# Nanobody variants against beta-phosphoglucomutase

Target, beta-phosphoglucomutase: MLEKYEQYQGFIFDMDGTLLDSMPEHLNAWEITAKKFGFPFSRDWLNGLGGMPSYKIVAEINREFDLQLDAQEIARFKMATFDEIATDIEIIDCTNKVLQAYAGKKPIAIGTGSQRILAERLLCLSGLFDKVDVLVSANEVEAHKPNPDTFLKAAKLLNLKPSACVVFEDTELGKKAAHAAKMDCYMVEGNKLVFYPYITND

Starting nanobody, numbered sequentially rather than by an antibody scheme: QWQLVESGGGLVQAGGSLRLSCTASGFTFIGNPSGWYRQTAGNEREWVAFIASDGDINYADSVKGRFTISRDNAKNTVYLQMNSLKPEDTAVYYCAARSWELGRFSWGQGTPVTVSS

All structures and outcomes here come from computation, and none has been measured in the laboratory.

## p.Ser53Ile and p.Trp100Arg

The starting nanobody is the first template, the best design so far. Its CDR2 Ser53 hydrogen-bonds to target Glu120 through backbone and side chain. Its CDR3 Trp100 also bonds to Glu120 and lies against target Arg116, Glu120, Leu135, Ser137 and Glu140.

With isoleucine and arginine in their places, predicted binding drops sharply, and the template stays. No reliable binding pose emerges. Plausibly, isoleucine misses the serine hydroxyl, while the new arginine is repelled by target Arg116.

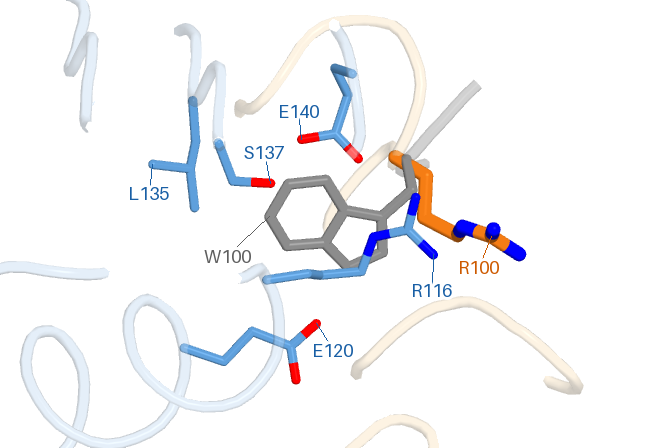
The p.Trp100Arg edit overlaid on the template's pose, with the old side chain gray, the new one orange, and target Arg116, Glu120, Leu135, Ser137 and Glu140 blue. In every panel, a dashed line is a polar contact in that particular model; the text goes by what most predictions agree on, which may be fewer bonds.

## p.Asp54Ala

Asp54 in CDR2 rests against Ile117 on a target helix. Following p.Asp54Ala, the binder is expected to bind about as tightly as the template, which is kept. Ala54 makes no lasting contact and binder Trp100 exchanges some neighbours, so the aspartate's packing appears dispensable.

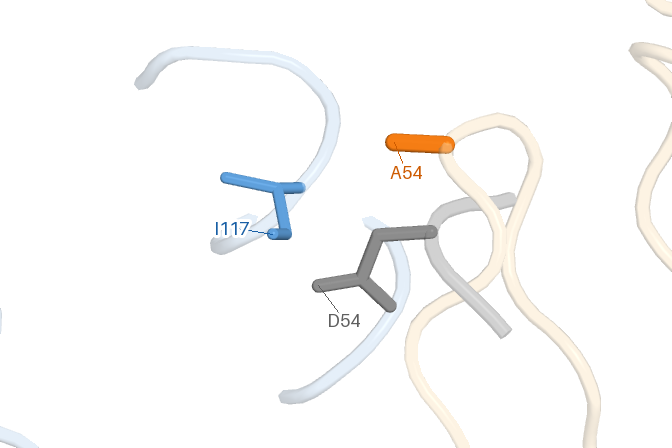
The p.Asp54Ala edit beside target Ile117.

## p.Phe50Ile and p.Trp100His

Phe50 in CDR2 covers target Glu120, Cys124 and Phe129, while binder Trp100 spans target Glu120 and Leu135. With isoleucine and histidine substituted, modelled binding deteriorates greatly versus the template. The variant cannot be placed with confidence. Both replacements are smaller and may bury too little surface, though their effects cannot be separated.

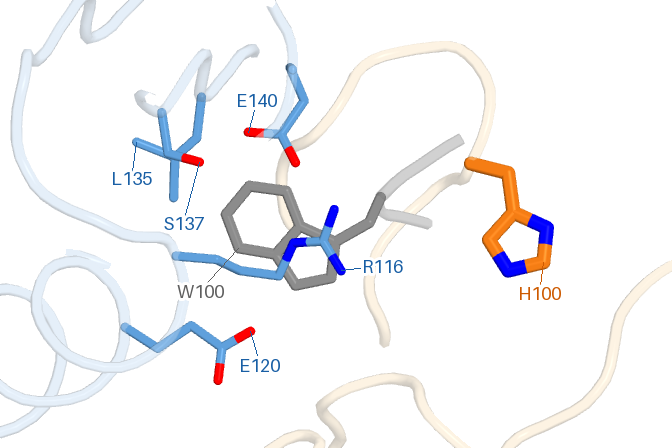
The p.Trp100His edit overlaid on the template's pose near target Arg116, Glu120 and Leu135.

## p.Asp54Leu and p.Trp100Met

Binder Asp54 touches target Ile117, and binder Trp100 donates a hydrogen bond to target Glu120. If they become leucine and methionine, the nanobody is predicted to bind far less strongly. Its position on the target is uncertain. Methionine is hydrophobic but has neither a flat ring nor an NH donor, a possible cause of the decline.

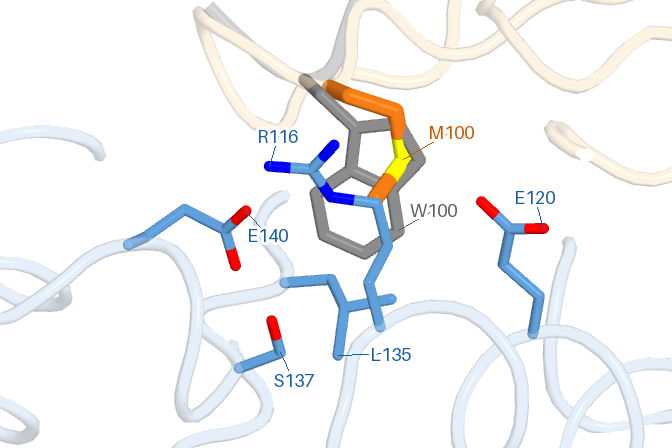
The p.Trp100Met edit overlaid on the template's pose near target Arg116, Glu120 and Leu135.

## p.Ala52Thr, p.Ser53Trp and p.Arg104Ile

In CDR2, Ala52 grazes target Glu120 and Ser53 hydrogen-bonds to it. In CDR3, Arg104 bonds to the backbone of target Leu157. Once these edits are introduced, the nanobody becomes a much weaker binder in the model, with no dependable pose. Tryptophan may crowd a site suited to a small polar residue, although the other edits could contribute.

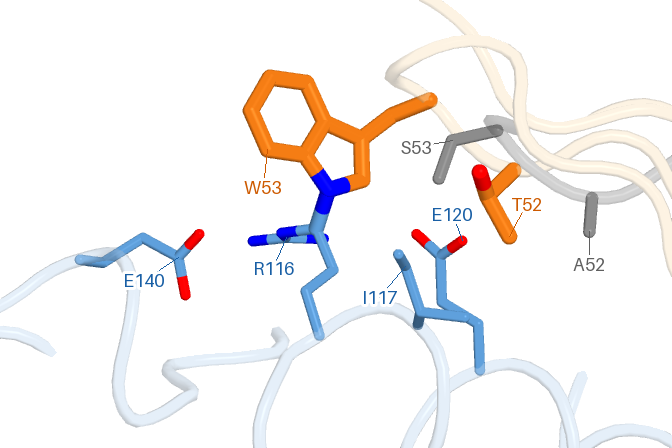
The p.Ser53Trp and p.Ala52Thr edits with target Arg116, Ile117, Glu120 and Glu140.

## p.Asp56Ser

Asp56 in CDR2 forms a salt bridge with target Arg121. The p.Asp56Ser mutant is predicted to bind far more avidly than the template, and replaces it.

Ser56 has no persistent target contact, so the contacts do not explain the gain. One possibility is that the salt bridge does not repay the cost of stripping water from the aspartate.

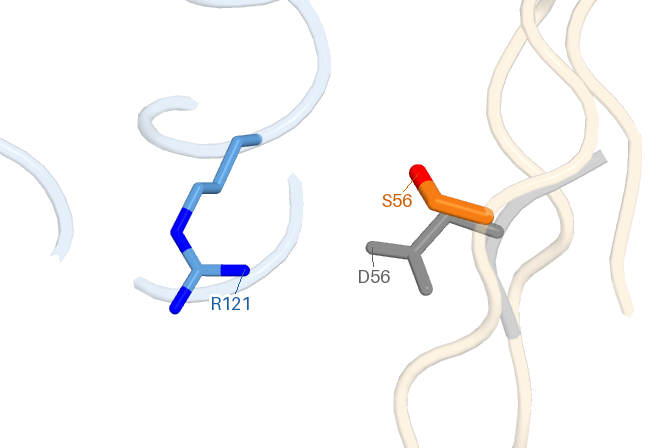
The p.Asp56Ser edit beside target Arg121.

## p.Phe105Leu

Phe105 in CDR3 sits against target Phe129 and Asp130. With leucine here, computed binding drops, and the edit is set aside. Leu105 keeps the same neighbours, while binder Trp100 loses touch with target Ser137. The broader aromatic ring probably covers this patch more fully.

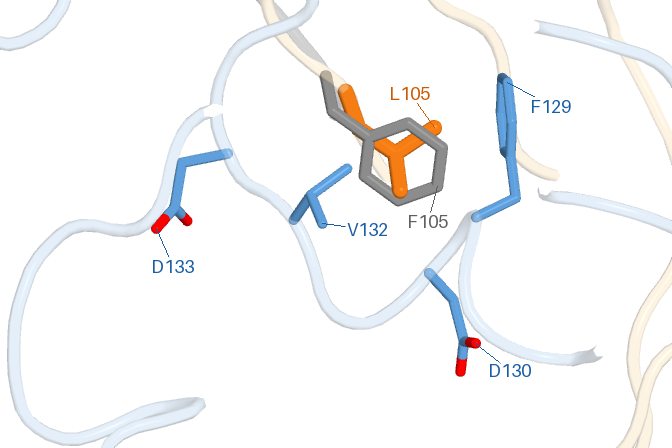
The p.Phe105Leu edit with target Phe129, Asp130, Val132 and Asp133.

## p.Asn58Glu and p.Trp100Ser

Asn58 in CDR2 hydrogen-bonds to target Arg121, and binder Trp100 covers the surface around target Glu120 and Leu135. Following both edits, the nanobody is expected to bind much less tightly.

Glu58 gains packing and a salt bridge with Arg121, but Ser100 reaches only target Arg116. Losing the tryptophan's indole ring likely outweighs anything the charge pair offers.

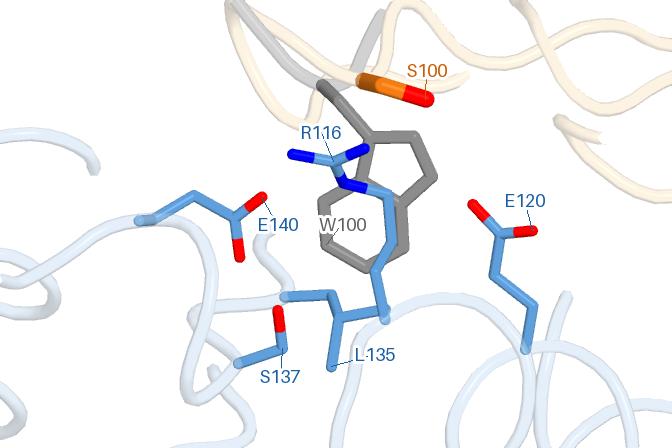
The p.Trp100Ser edit near target Arg116, Glu120 and Leu135.

## p.Asn58Tyr and p.Trp100Asp

The same binder residues, Asn58 at target Arg121 and Trp100 at target Glu120 and Leu135, become tyrosine and aspartate. Predicted binding deteriorates steeply versus the template.

Tyr58 leans on Arg121, while Asp100 only brushes target Arg116. Binder Arg98 also loses its hold on target Phe129 and Val132. A short acid near Glu120 probably brings repulsion as well as lost packing, unsettling the loop.

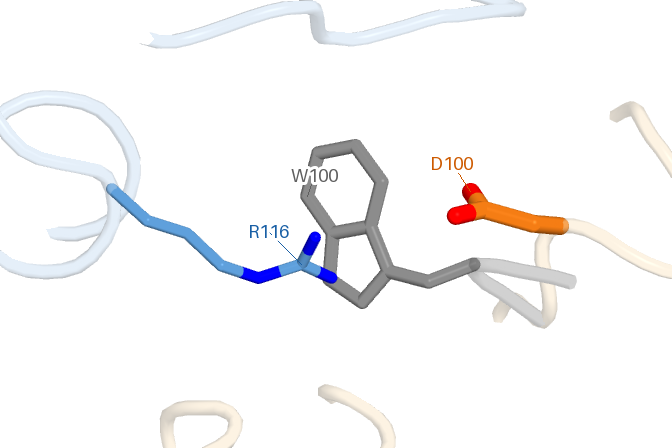
The p.Trp100Asp edit beside target Arg116, with the template overlaid on the variant's pose.

## p.Asn58Glu, p.Trp100Arg and p.Leu102Thr

Binder Asn58 and Trp100 hydrogen-bond to target Arg121 and Glu120 respectively, and CDR3 Leu102 skims target Leu157. If all three are edited, the nanobody is modelled to bind far less strongly.

Glu58 pairs with Arg121, and Thr102 stays at the edge of Leu157. Arg100 lies against target Arg116, bringing positive charges together. That repulsion and the missing indole are the likeliest causes.

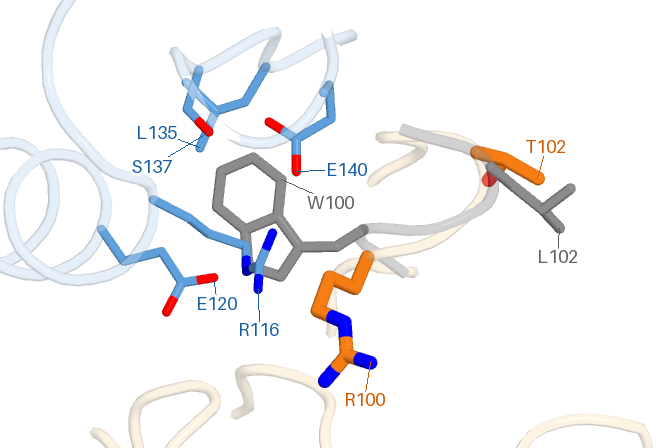
The p.Trp100Arg and p.Leu102Thr edits near target Arg116, Glu120 and Leu135.

## p.Arg98Ile

Arg98 in CDR3 hydrogen-bonds to the backbone of target Phe129, Val132 and Asp133, and rests on target Phe129 and Leu135. Once isoleucine is introduced, the nanobody becomes a much weaker predicted binder.

Ile98 retains the packing but cannot make those bonds. Nearby contacts shift, with binder Tyr37 and Phe105 leaving target Asp130. The target's backbone carbonyls appear to need a donor that hydrophobic contact cannot replace.

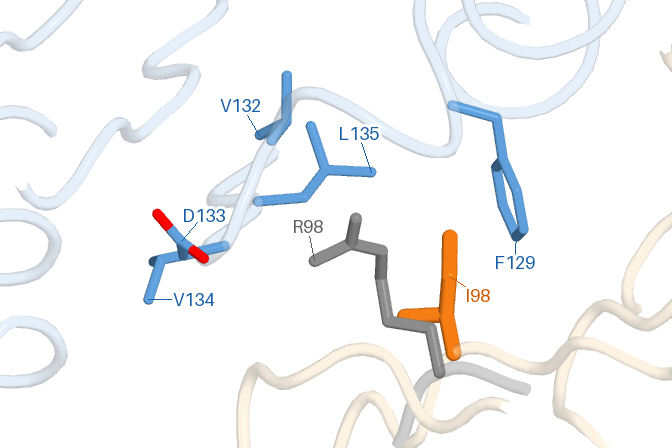
The p.Arg98Ile edit near target Phe129, Val132, Asp133 and Leu135.

## p.Asn58Glu, p.Ser99Asn and p.Arg104Tyr

Binder Asn58 hydrogen-bonds to target Arg121. In CDR3, Ser99 has no regular partner and Arg104 now only grazes target Asp133. The triple mutant is expected to bind more avidly than the template, and all three edits are carried forward.

Glu58 forms a salt bridge with Arg121 and lies against it and target Leu125. Neither Asn99 nor Tyr104 makes a stable contact. Binder Trp100 trades target Ser137 and Glu140 for the hydrophobic Phe129, Val132 and Val134. The charge pair and this repacking may both help, but no edit is isolated.

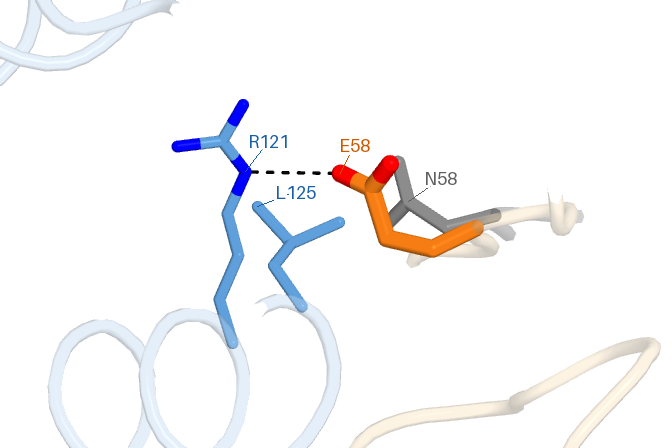
The p.Asn58Glu edit with target Arg121 and Leu125.

## p.Phe50Trp, p.Asp54Tyr and p.Trp100His

Binder Phe50 touches target Glu120, Cys124 and Phe129, and binder Asp54 meets target Ile117. Binder Trp100 bonds to Glu120 and covers the adjoining hydrophobic patch. With the three edits, predicted binding falls heavily, and the template stays. No trustworthy pose results. Larger CDR2 rings may crowd the target helix, while histidine may underfill the tryptophan's site.

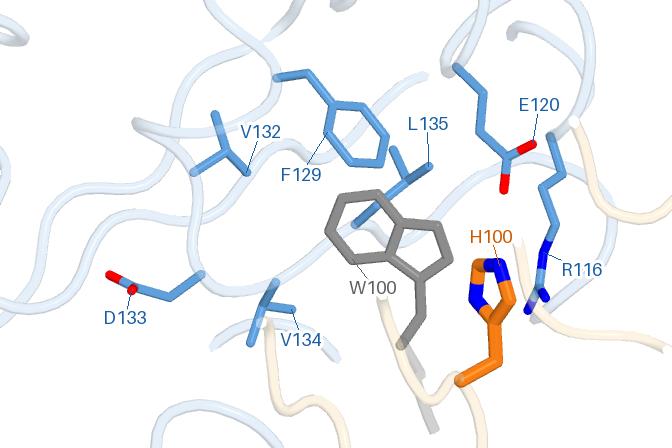
The p.Trp100His edit overlaid on the template's pose near target Glu120, Phe129, Val132, Val134 and Leu135.

## p.Trp100Phe

Binder Trp100 contacts target Glu120, Phe129, Val132, Val134 and Leu135. Following p.Trp100Phe alone, the nanobody is predicted to bind less tightly, so tryptophan is retained.

Phe100 keeps the hydrophobic partners but loses the packing and hydrogen bond with Glu120. Framework Tyr37, Glu44 and Trp47 also lose interactions with target Asp130, Lys131 and Cys124 respectively. An aromatic ring seems to do only part of the job, with the indole's size and NH supplying the rest.

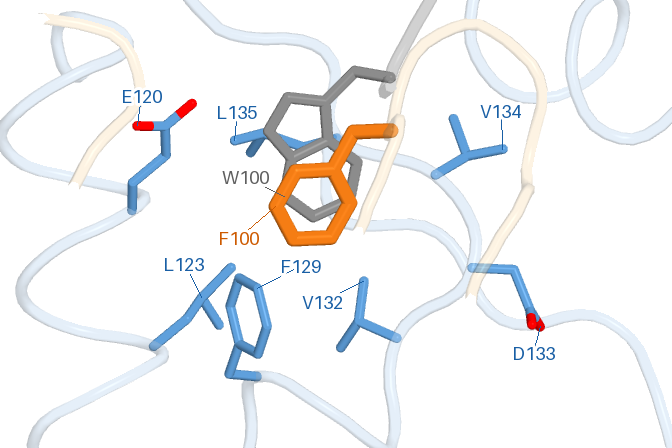
The p.Trp100Phe edit near target Glu120, Phe129, Val132, Val134 and Leu135.

## p.Ala52Leu and p.Gly103Ala

Ala52 in CDR2 scarcely reaches target Glu120, and Gly103 in CDR3 has no consistent contact in this template. With leucine and alanine substituted, modelled binding improves, and the variant becomes the template.

Leu52 settles against target Arg121, while Ala103 lightly touches target Asp133, Val134 and Leu157. Binder Trp100 gains contact with Asp133, and binder Pro33 and Phe50 lose theirs with Glu120. Leucine may cover the arginine's aliphatic stem and alanine may stiffen CDR3, but their shares are unknown.

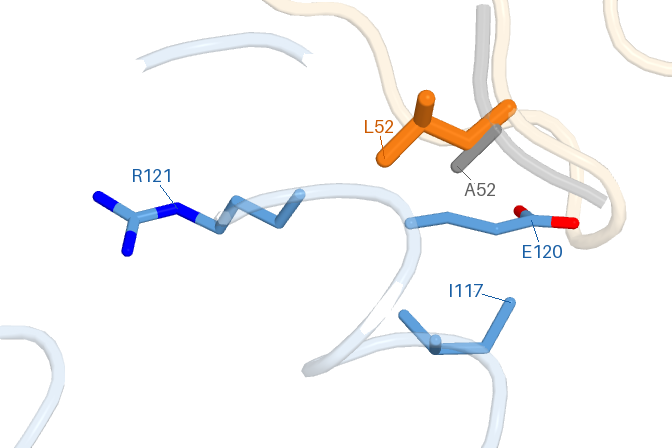
The p.Ala52Leu edit with target Ile117, Glu120 and Arg121.

## p.Leu52Asn and p.Ser53Phe

Binder Leu52 rests on target Arg121, and neighbouring Ser53 hydrogen-bonds to target Glu120. If they become asparagine and phenylalanine, the nanobody is expected to bind far less strongly, and neither edit is kept. The pose is unresolved. As in the other variants at position 53, a bulky group replaces the hydroxyl, which may disrupt bonding to Glu120. Lost leucine packing could add to this.

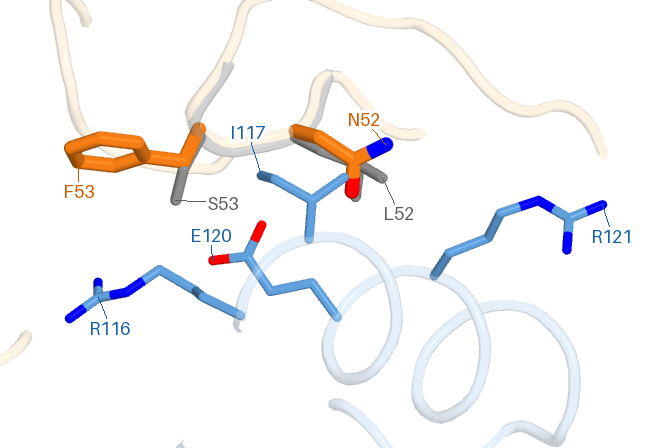
The p.Ser53Phe and p.Leu52Asn edits overlaid on the template's pose near target Arg116, Ile117, Glu120 and Arg121.

## Final design and target preferences

The best design carries p.Ala52Leu, p.Asp56Ser, p.Asn58Glu, p.Ser99Asn, p.Gly103Ala and p.Arg104Tyr. It is predicted to bind far better than the start, through a confidently modelled interface.

Final sequence: QWQLVESGGGLVQAGGSLRLSCTASGFTFIGNPSGWYRQTAGNEREWVAFILSDGSIEYADSVKGRFTISRDNAKNTVYLQMNSLKPEDTAVYYCAARNWELAYFSWGQGTPVTVSS

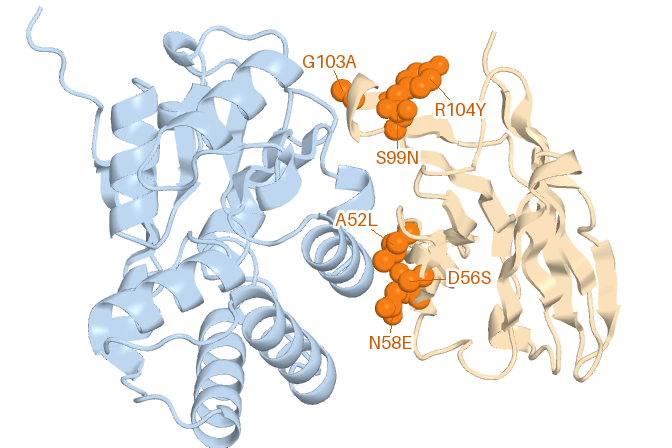
The whole final complex, with the target pale blue, the binder pale orange and side chains that differ from the start as orange spheres.

In CDR3, the predictions favor tryptophan at position 100, bonding to target Glu120 while covering target Phe129, Val132, Val134 and Leu135. They also favor arginine at 98 as a donor to the target backbone, and phenylalanine over leucine at 105.

In CDR2, they favor serine over aspartate at 56. Evidence from combined edits supports phenylalanine at 50, a small hydroxyl-bearing residue at 53, and leucine at 52 with glutamate at 58 around target Arg121. Position 54 tolerates alanine. Framework Tyr37, Glu44, Trp47 and Trp107 complete the interface but are untested.

The predictions argue against replacing binder Trp100, removing the donor at 98 and, less certainly, adding bulk at 53. They also caution against keeping a residue merely because it forms a salt bridge.